User: How does the starting minibinder sit on its target, DNA-directed RNA polymerase from a Thermoprotei archaeon?

Target: MIHIAERLTPDRVRPGDRYYKDTVTFEVVEVNKTADIRGMSIYIIAYRIIDHRGNRTFTSPVAHLFVTSGEDVKKHIMKVIDDYIKLRDQLLSAIR

Starting binder: MRRRFRLSRRLRREFRRLLREAEESGDPEEILFVALMVIFLARHLGPSPPDGPEDLDEVLREAEKLLREAIREIRRRRRRR

Here is the predicted structure of the unmutated complex.
Amino acid sequence: MIHIAERLTPDRVRPGDRYYKDTVTFEVVEVNKTADIRGMSIYIIAYRIIDHRGNRTFTSPVAHLFVTSGEDVKKHIMKVIDDYIKLRDQLLSAIR
Amino acid sequence: MRRRFRLSRRLRREFRRLLREAEESGDPEEILFVALMVIFLARHLGPSPPDGPEDLDEVLREAEKLLREAIREIRRRRRRR
């Protein structure tokens, strides 16, 4: 028996949604949809990165993630988090 | 298009403000993470405007400079403890 995980489509993403990995939160601030062109919509997800480092919390400016209506938005969100963690950890390891 | 262009200019001003405030704090950990976040976000912008990189390149160079200075200061403080 094969289980196929459902994709999270961008139309289901809401302000206040949070995605977590390690000490990092991706927080959705706002979601806007562009005009539908030939059955294709581009969603603009405004987000911030929040990194909880011991007693300190670092919060990024608002940034924007672009996804199309048919894409798995969770994949894009987790890649943003993974890329942040990778850059952060490279820098922190260089300090030691 | 027009919305993306305005967001890039607003984001550039916000990046500069955050870098300036972090530098003024004199706290190398604050400077490190603010610079890190500016560099990260500048690299993860959506589709670039046709001529968009000229203004962000200057902010990126400033952030990278501050990042290197913060790393050096943290290393110095750790060696003294």

Reply: Its second helix lays Phe33, Leu36, Met37, Phe40 and Leu41 across the target's strands and a helix bearing Tyr84 and Leu87. Binder Asp27, Glu29 and Glu30 pair with target Arg56. Its first helix meets target Pro61, and its third covers target Leu91 and Ile95. All structures and binding effects here come from computation, not measurement. The best design so far serves as the template for each mutant.

User: What does Arg4→Tyr + Leu41→Asp do?

Reply: Predicted binding is sharply reduced, with no reliable placement on the target. Binder Arg4 had no steady contact, but Leu41 lay against target Pro61 and Ala63, where a charge is plausibly costly.

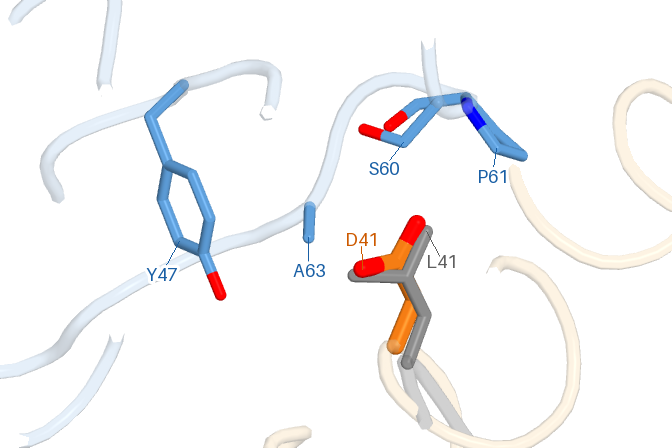
Leu41→Asp near target Pro61 and Ala63, with the old side chain gray, the new one orange and target residues blue. Dashes in these pictures mark polar contacts in a single prediction; the text counts only contacts that most of the models share.

User: And Phe33→Tyr + Leu45→Phe?

Reply: This mutant is predicted to bind worse. Tyr33 keeps phenylalanine's contacts with target Arg53, Phe58 and Arg88 and adds a hydrogen bond to Arg53. Phe45 newly reaches target Ala63 and His64, while binder Pro47 leaves target Phe66. These contacts don't clearly explain the decline.

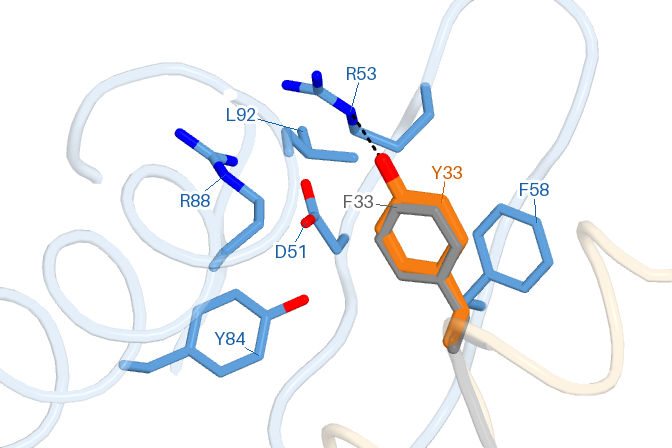
Phe33→Tyr among target Arg53, Phe58 and Arg88.

User: What about Phe33→Leu + His44→Tyr?

Reply: It is far less likely to bind, by the model, which cannot place it with confidence. The swaps remove the ring that met target Arg53, Phe58 and Arg88, and the histidine that hydrogen-bonded to target Asp83. Either could matter.

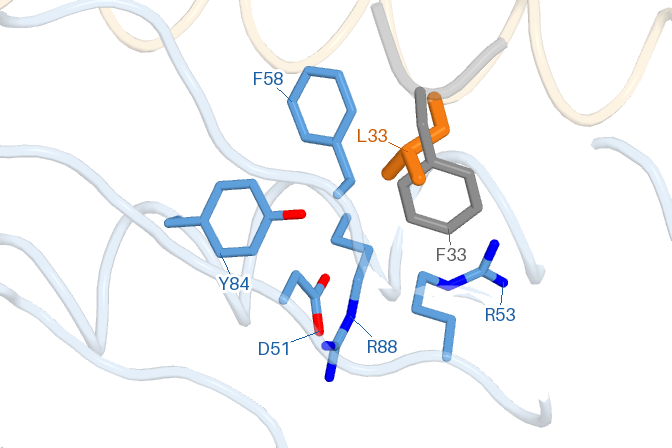
Phe33→Leu beside target Arg53, Phe58 and Arg88.

User: How does Arg3→Ile + Met37→Phe + His44→Lys + Arg78→Lys fare?

Reply: Predicted binding is improved, and this becomes the template. Phe37 keeps methionine's contacts with target Phe58, Thr59, Ser60 and Tyr84 and also reaches Ile49. Lys44 replaces the hydrogen bond to target Asp83 with a salt bridge and touches Val80. Ile3 finds target Ile44, while position 78 stays peripheral. Fuller packing and charge pairing may outweigh the contacts lost at target Pro61, Phe66 and Leu91, though no swap can be credited alone.

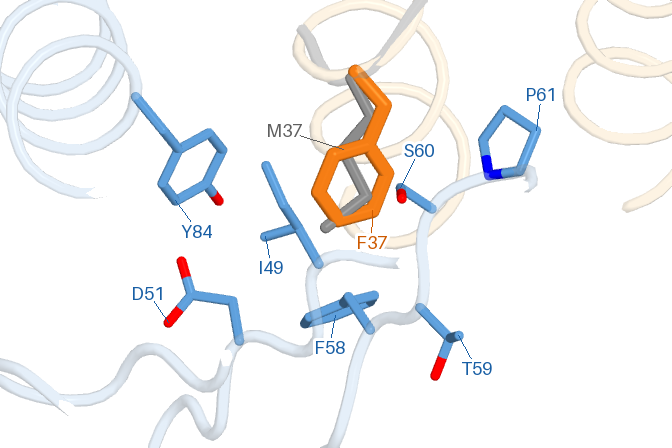
Met37→Phe with target Ile49, Phe58, Ser60 and Tyr84.

User: What happens with Arg10→Gln + Leu32→Phe?

Reply: The model makes it more likely to bind, so both swaps join the template. Binder Leu32 only grazed target Leu92 and Ile95, whereas the larger Phe32 rests against both and Leu91. Binder Glu14 also gains contact with target Pro61. Position 10 has no steady contact either way, so better coverage of that hydrophobic patch is the likelier explanation.

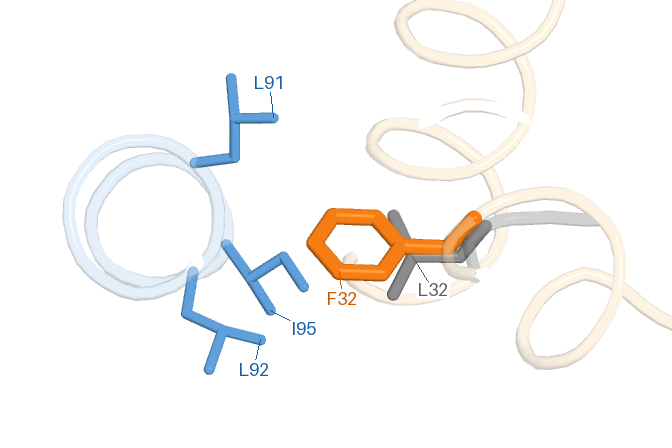
Leu32→Phe beside target Leu91, Leu92 and Ile95.

User: And Leu7→Ile + Leu18→Ser + Phe33→Tyr + Ile74→Leu?

Reply: Predicted binding is essentially unchanged, and the template stays. Ile7 adds target Ile44 and Phe66 to its His64 contact, Tyr33 hydrogen-bonds to target Arg53, and Leu74 still meets target Ile95. However, the small Ser18 hardly reaches target Pro61, which binder Leu11 and Leu41 also leave. Gains and losses may cancel.

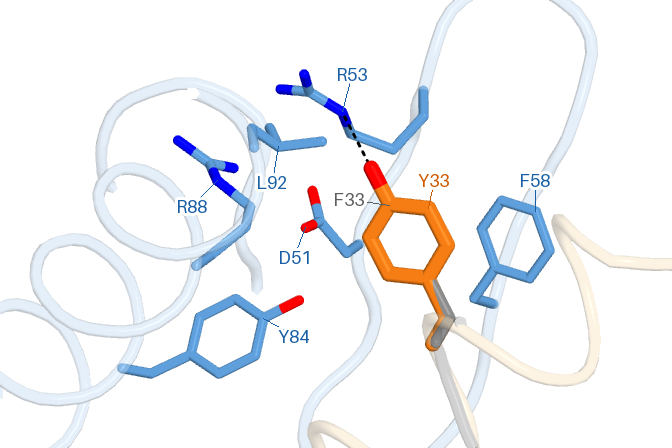
Phe33→Tyr with target Arg53, Phe58 and Arg88.

User: What comes of Leu36→Phe + Leu67→Val?

Reply: The pair is predicted to bind worse. Phe36 adds target Leu91 to leucine's contacts with Tyr84, Leu87 and Arg88, and Val67 still touches Leu91. Despite gains elsewhere, binder Phe32 loses target Ile95 and Phe37 loses target Ile49. The bulkier ring may displace its neighbors.

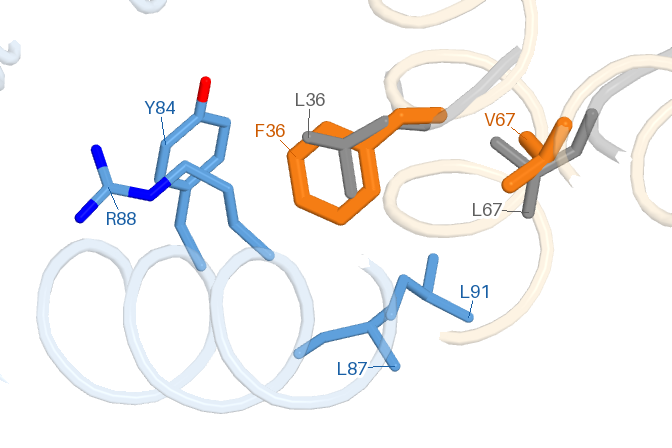
Leu36→Phe + Leu67→Val near target Tyr84, Leu87, Arg88 and Leu91.

User: How about Asp27→Leu + Leu41→Glu + Arg43→Ala + Ile71→Phe?

Reply: Predicted binding falls steeply, and no dependable arrangement emerges. Binder Asp27 paired with target Arg56, Leu41 covered target Pro61 and Ala63, Arg43 brushed target Leu87, and Ile71 met target Ala94 and Ile95. Losing a salt bridge while putting charge on a nonpolar patch could account for it.

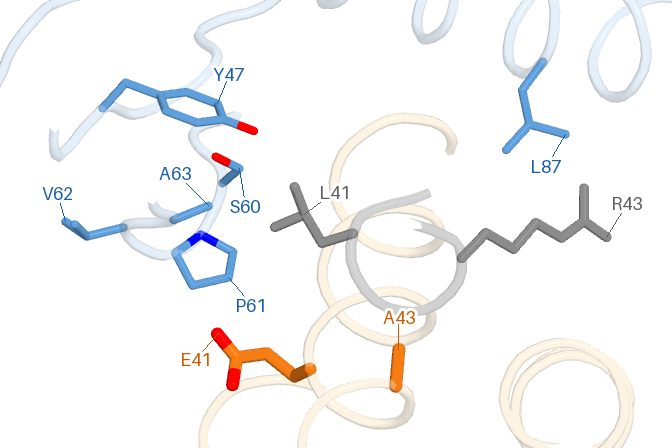
Leu41→Glu + Arg43→Ala laid onto the template's pose, near target Pro61, Ala63 and Leu87.

User: What does Glu30→Tyr + Phe33→Leu do?

Reply: By the model, it is much less likely to bind. Tyr30 cannot form glutamate's salt bridge and only skims target Arg56. Leu33 keeps target Phe58 but loses Arg53 and Arg88, perhaps because a flat ring suits arginine side chains better. Binder Glu29 also slips off target Phe58.

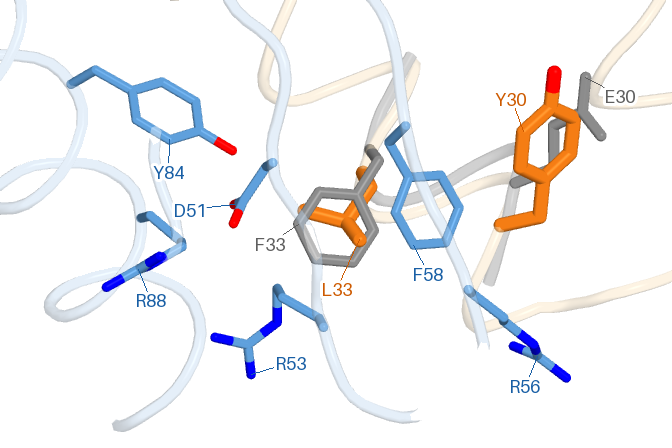
Phe33→Leu + Glu30→Tyr with target Arg53, Arg56, Phe58 and Arg88.

User: And Leu7→Ile + Phe33→Tyr on their own?

Reply: The mutant is predicted to bind about as well as the template, which is kept. Ile7 touches target His64 as leucine did. Tyr33 preserves the ring's contacts and again hydrogen-bonds to target Arg53, with no evident benefit. A new hydrogen bond may only repay the cost of shedding water.

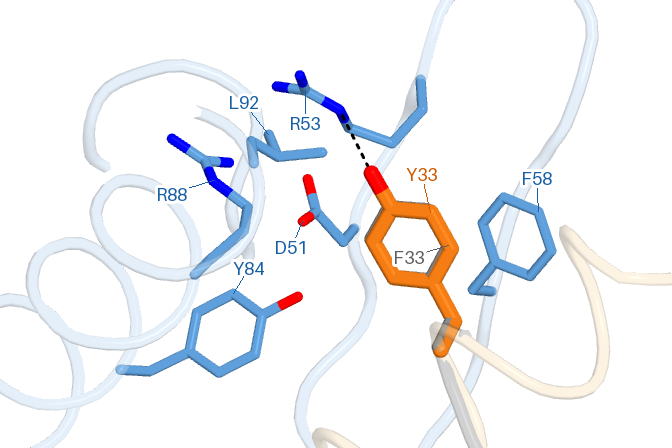
Phe33→Tyr near target Asp51, Arg53, Phe58 and Arg88.

User: What about Glu29→Tyr + Leu36→Trp?

Reply: It is predicted to bind far worse and has no trustworthy placement. Binder Glu29 paired with target Arg56 and touched Phe58, while Leu36 nestled against target Tyr84, Leu87 and Arg88. Tyrosine removes the charge, and tryptophan may be too large for that space.

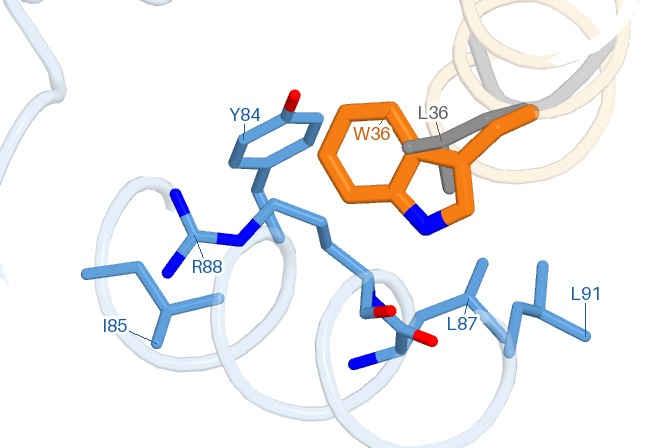
Leu36→Trp laid onto the template's pose, beside target Tyr84, Leu87 and Arg88.

User: How does Arg4→Leu + Leu11→Asp + Phe33→Val + Leu36→Glu turn out?

Reply: Predicted binding is reduced. Leu4 still meets target Phe66, but Asp11 trades contact with target Pro61 and Ala63 for a hydrogen bond to His64. Val33 loses target Arg88. Glu36 gains a salt bridge to target Arg53 and contact with Leu91 but leaves Leu87, and binder Glu30 no longer pairs with target Arg56. The new polar links apparently fail to make up for these losses.

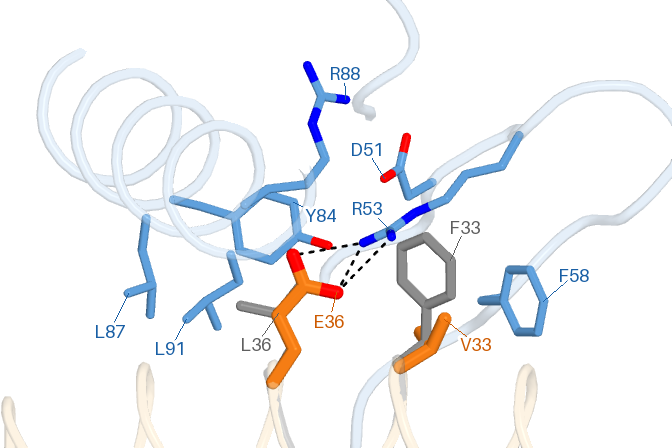
Leu36→Glu + Phe33→Val among target Arg53, Phe58, Leu87 and Arg88.

User: And Leu11→Ala + Phe32→His + Phe37→Tyr + Leu67→Gln?

Reply: Binding becomes far less likely, by the model, and the position on the target is uncertain. Each swap shrinks a hydrophobic side chain or makes it more polar. Binder Leu11 covered target Pro61 and Ala63, Phe32 and Leu67 shared target Leu91, and Phe37 sat between target Ile49 and Tyr84, where a hydroxyl may fit poorly.

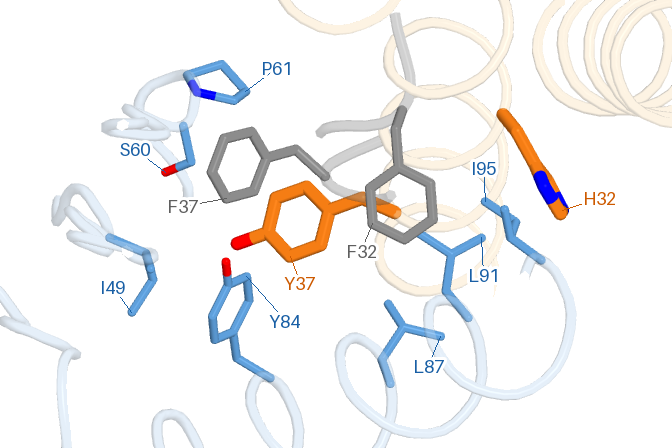
Phe37→Tyr + Phe32→His with target Ile49, Tyr84, Leu91 and Ile95.

User: What happens with Glu29→Thr + Phe33→Leu + Phe37→Tyr + Arg75→Phe?

Reply: There is a large drop in predicted binding, with no convincing complex. Thr29 gives up the charge that paired with target Arg56, and Phe75 replaces an arginine lying against target Ile95. Both binder rings that met target Phe58 change too. Leu33 and Tyr37 each recur in poor mutants, but always alongside other swaps.

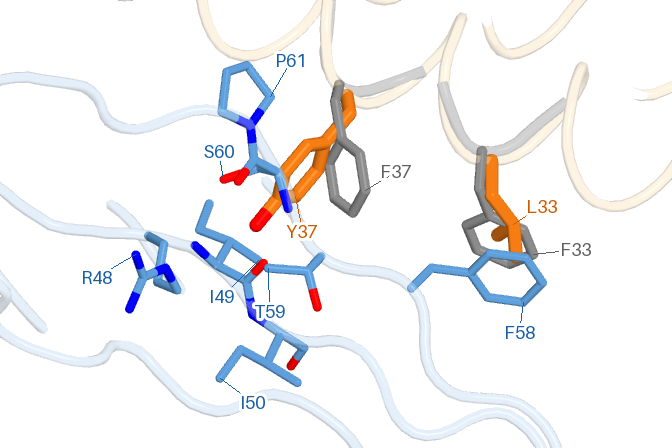
Phe37→Tyr + Phe33→Leu laid onto the template's pose, near target Ile49, Phe58 and Ser60.

User: How about Leu11→Arg + Leu67→Met + Ile71→Ala + Arg75→Glu?

Reply: This one is less likely to bind, by the model. Arg11 hydrogen-bonds to the backbone of target Val62 instead of covering Pro61 and Ala63, and binder Arg4, Leu7 and Glu14 lose their contacts. Met67 keeps target Leu91, but Ala71 loses target Ala94 and Glu75 scarcely reaches target Ile95. Both flanking helices seem to loosen.

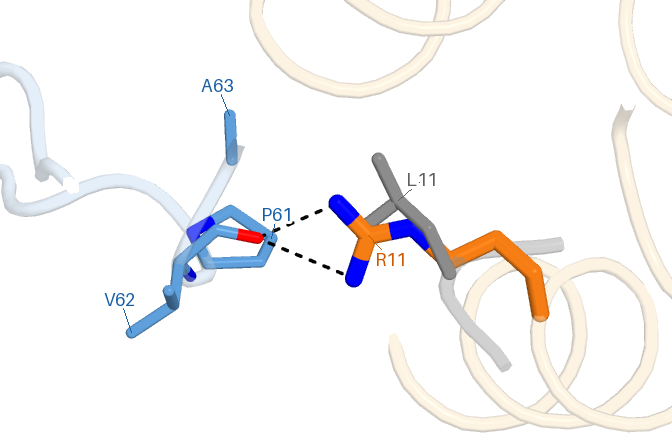
Leu11→Arg beside target Pro61, Val62 and Ala63.

User: What does Phe37→Val + Leu41→Glu + Ile71→Met + Arg75→Val do?

Reply: It is predicted to bind worse. The small Val37 retains only target Ser60, probably leaving a gap beside Ile49, Phe58 and Tyr84. Glu41 hydrogen-bonds to target Tyr47 but leaves Pro61, and binder Lys44 loses its salt bridge to target Asp83. Met71 and Val75 preserve the old contacts, which points toward the central swaps.

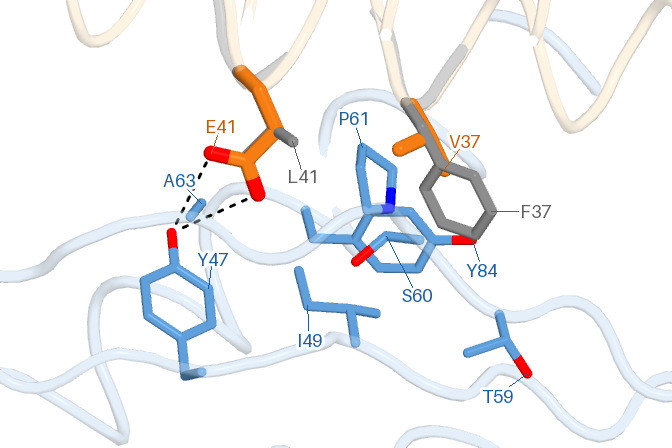
Phe37→Val + Leu41→Glu with target Tyr47, Ile49, Ser60, Pro61 and Tyr84.

User: And Leu36→Pro + Lys44→Glu?

Reply: Predicted binding is greatly reduced, and the model finds no credible fit. Proline probably distorts the binder's central helix where leucine met target Tyr84, Leu87 and Arg88. Glu44 would put a like charge beside target Asp83, formerly the lysine's partner.

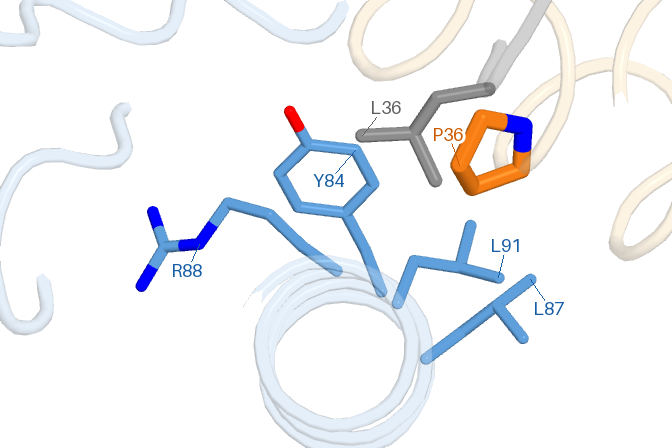
Leu36→Pro beside target Tyr84, Leu87 and Arg88.

User: Which design comes out best overall?

Reply: The one carrying Arg3→Ile + Arg10→Gln + Leu32→Phe + Met37→Phe + His44→Lys + Arg78→Lys. It is predicted to bind better than the start, with a confidently modelled interface.

Its sequence: MRIRFRLSRQLRREFRRLLREAEESGDPEEIFFVALFVIFLARKLGPSPPDGPEDLDEVLREAEKLLREAIREIRRRKRRR

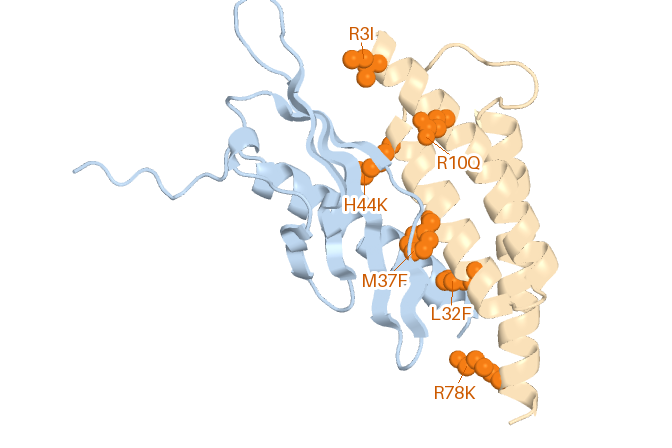
The whole final complex, with the target pale blue, the binder pale orange and side chains that differ from the start as orange spheres.

User: So what does this target want from a binder?

Reply: The predictions favor a central helix with a closely fitted hydrophobic face. That means binder Phe32 over target Leu91, Leu92 and Ile95, phenylalanine or tyrosine at 33 against target Arg53, Phe58 and Arg88, and Phe37 between target Ile49 and Tyr84. Binder Leu36 and Phe40, the latter never varied, cover the target's helix. Leucines at binder 11 and 41 suit target Pro61 and Ala63, while Leu67 and Ile71 help cover the patch from target Leu91 to Ile95. Around this face, the predictions favor acidic residues at binder 27, 29 and 30 for target Arg56, and Lys44 for target Asp83.

They disfavor charge at binder 11 or 41, smaller side chains at 33 or 37, tyrosine at 37, and bulk, charge or proline at 36. These lessons are inferred from combined swaps, but extra hydrogen bonds repeatedly fail to improve predicted binding when hydrophobic contact is given up.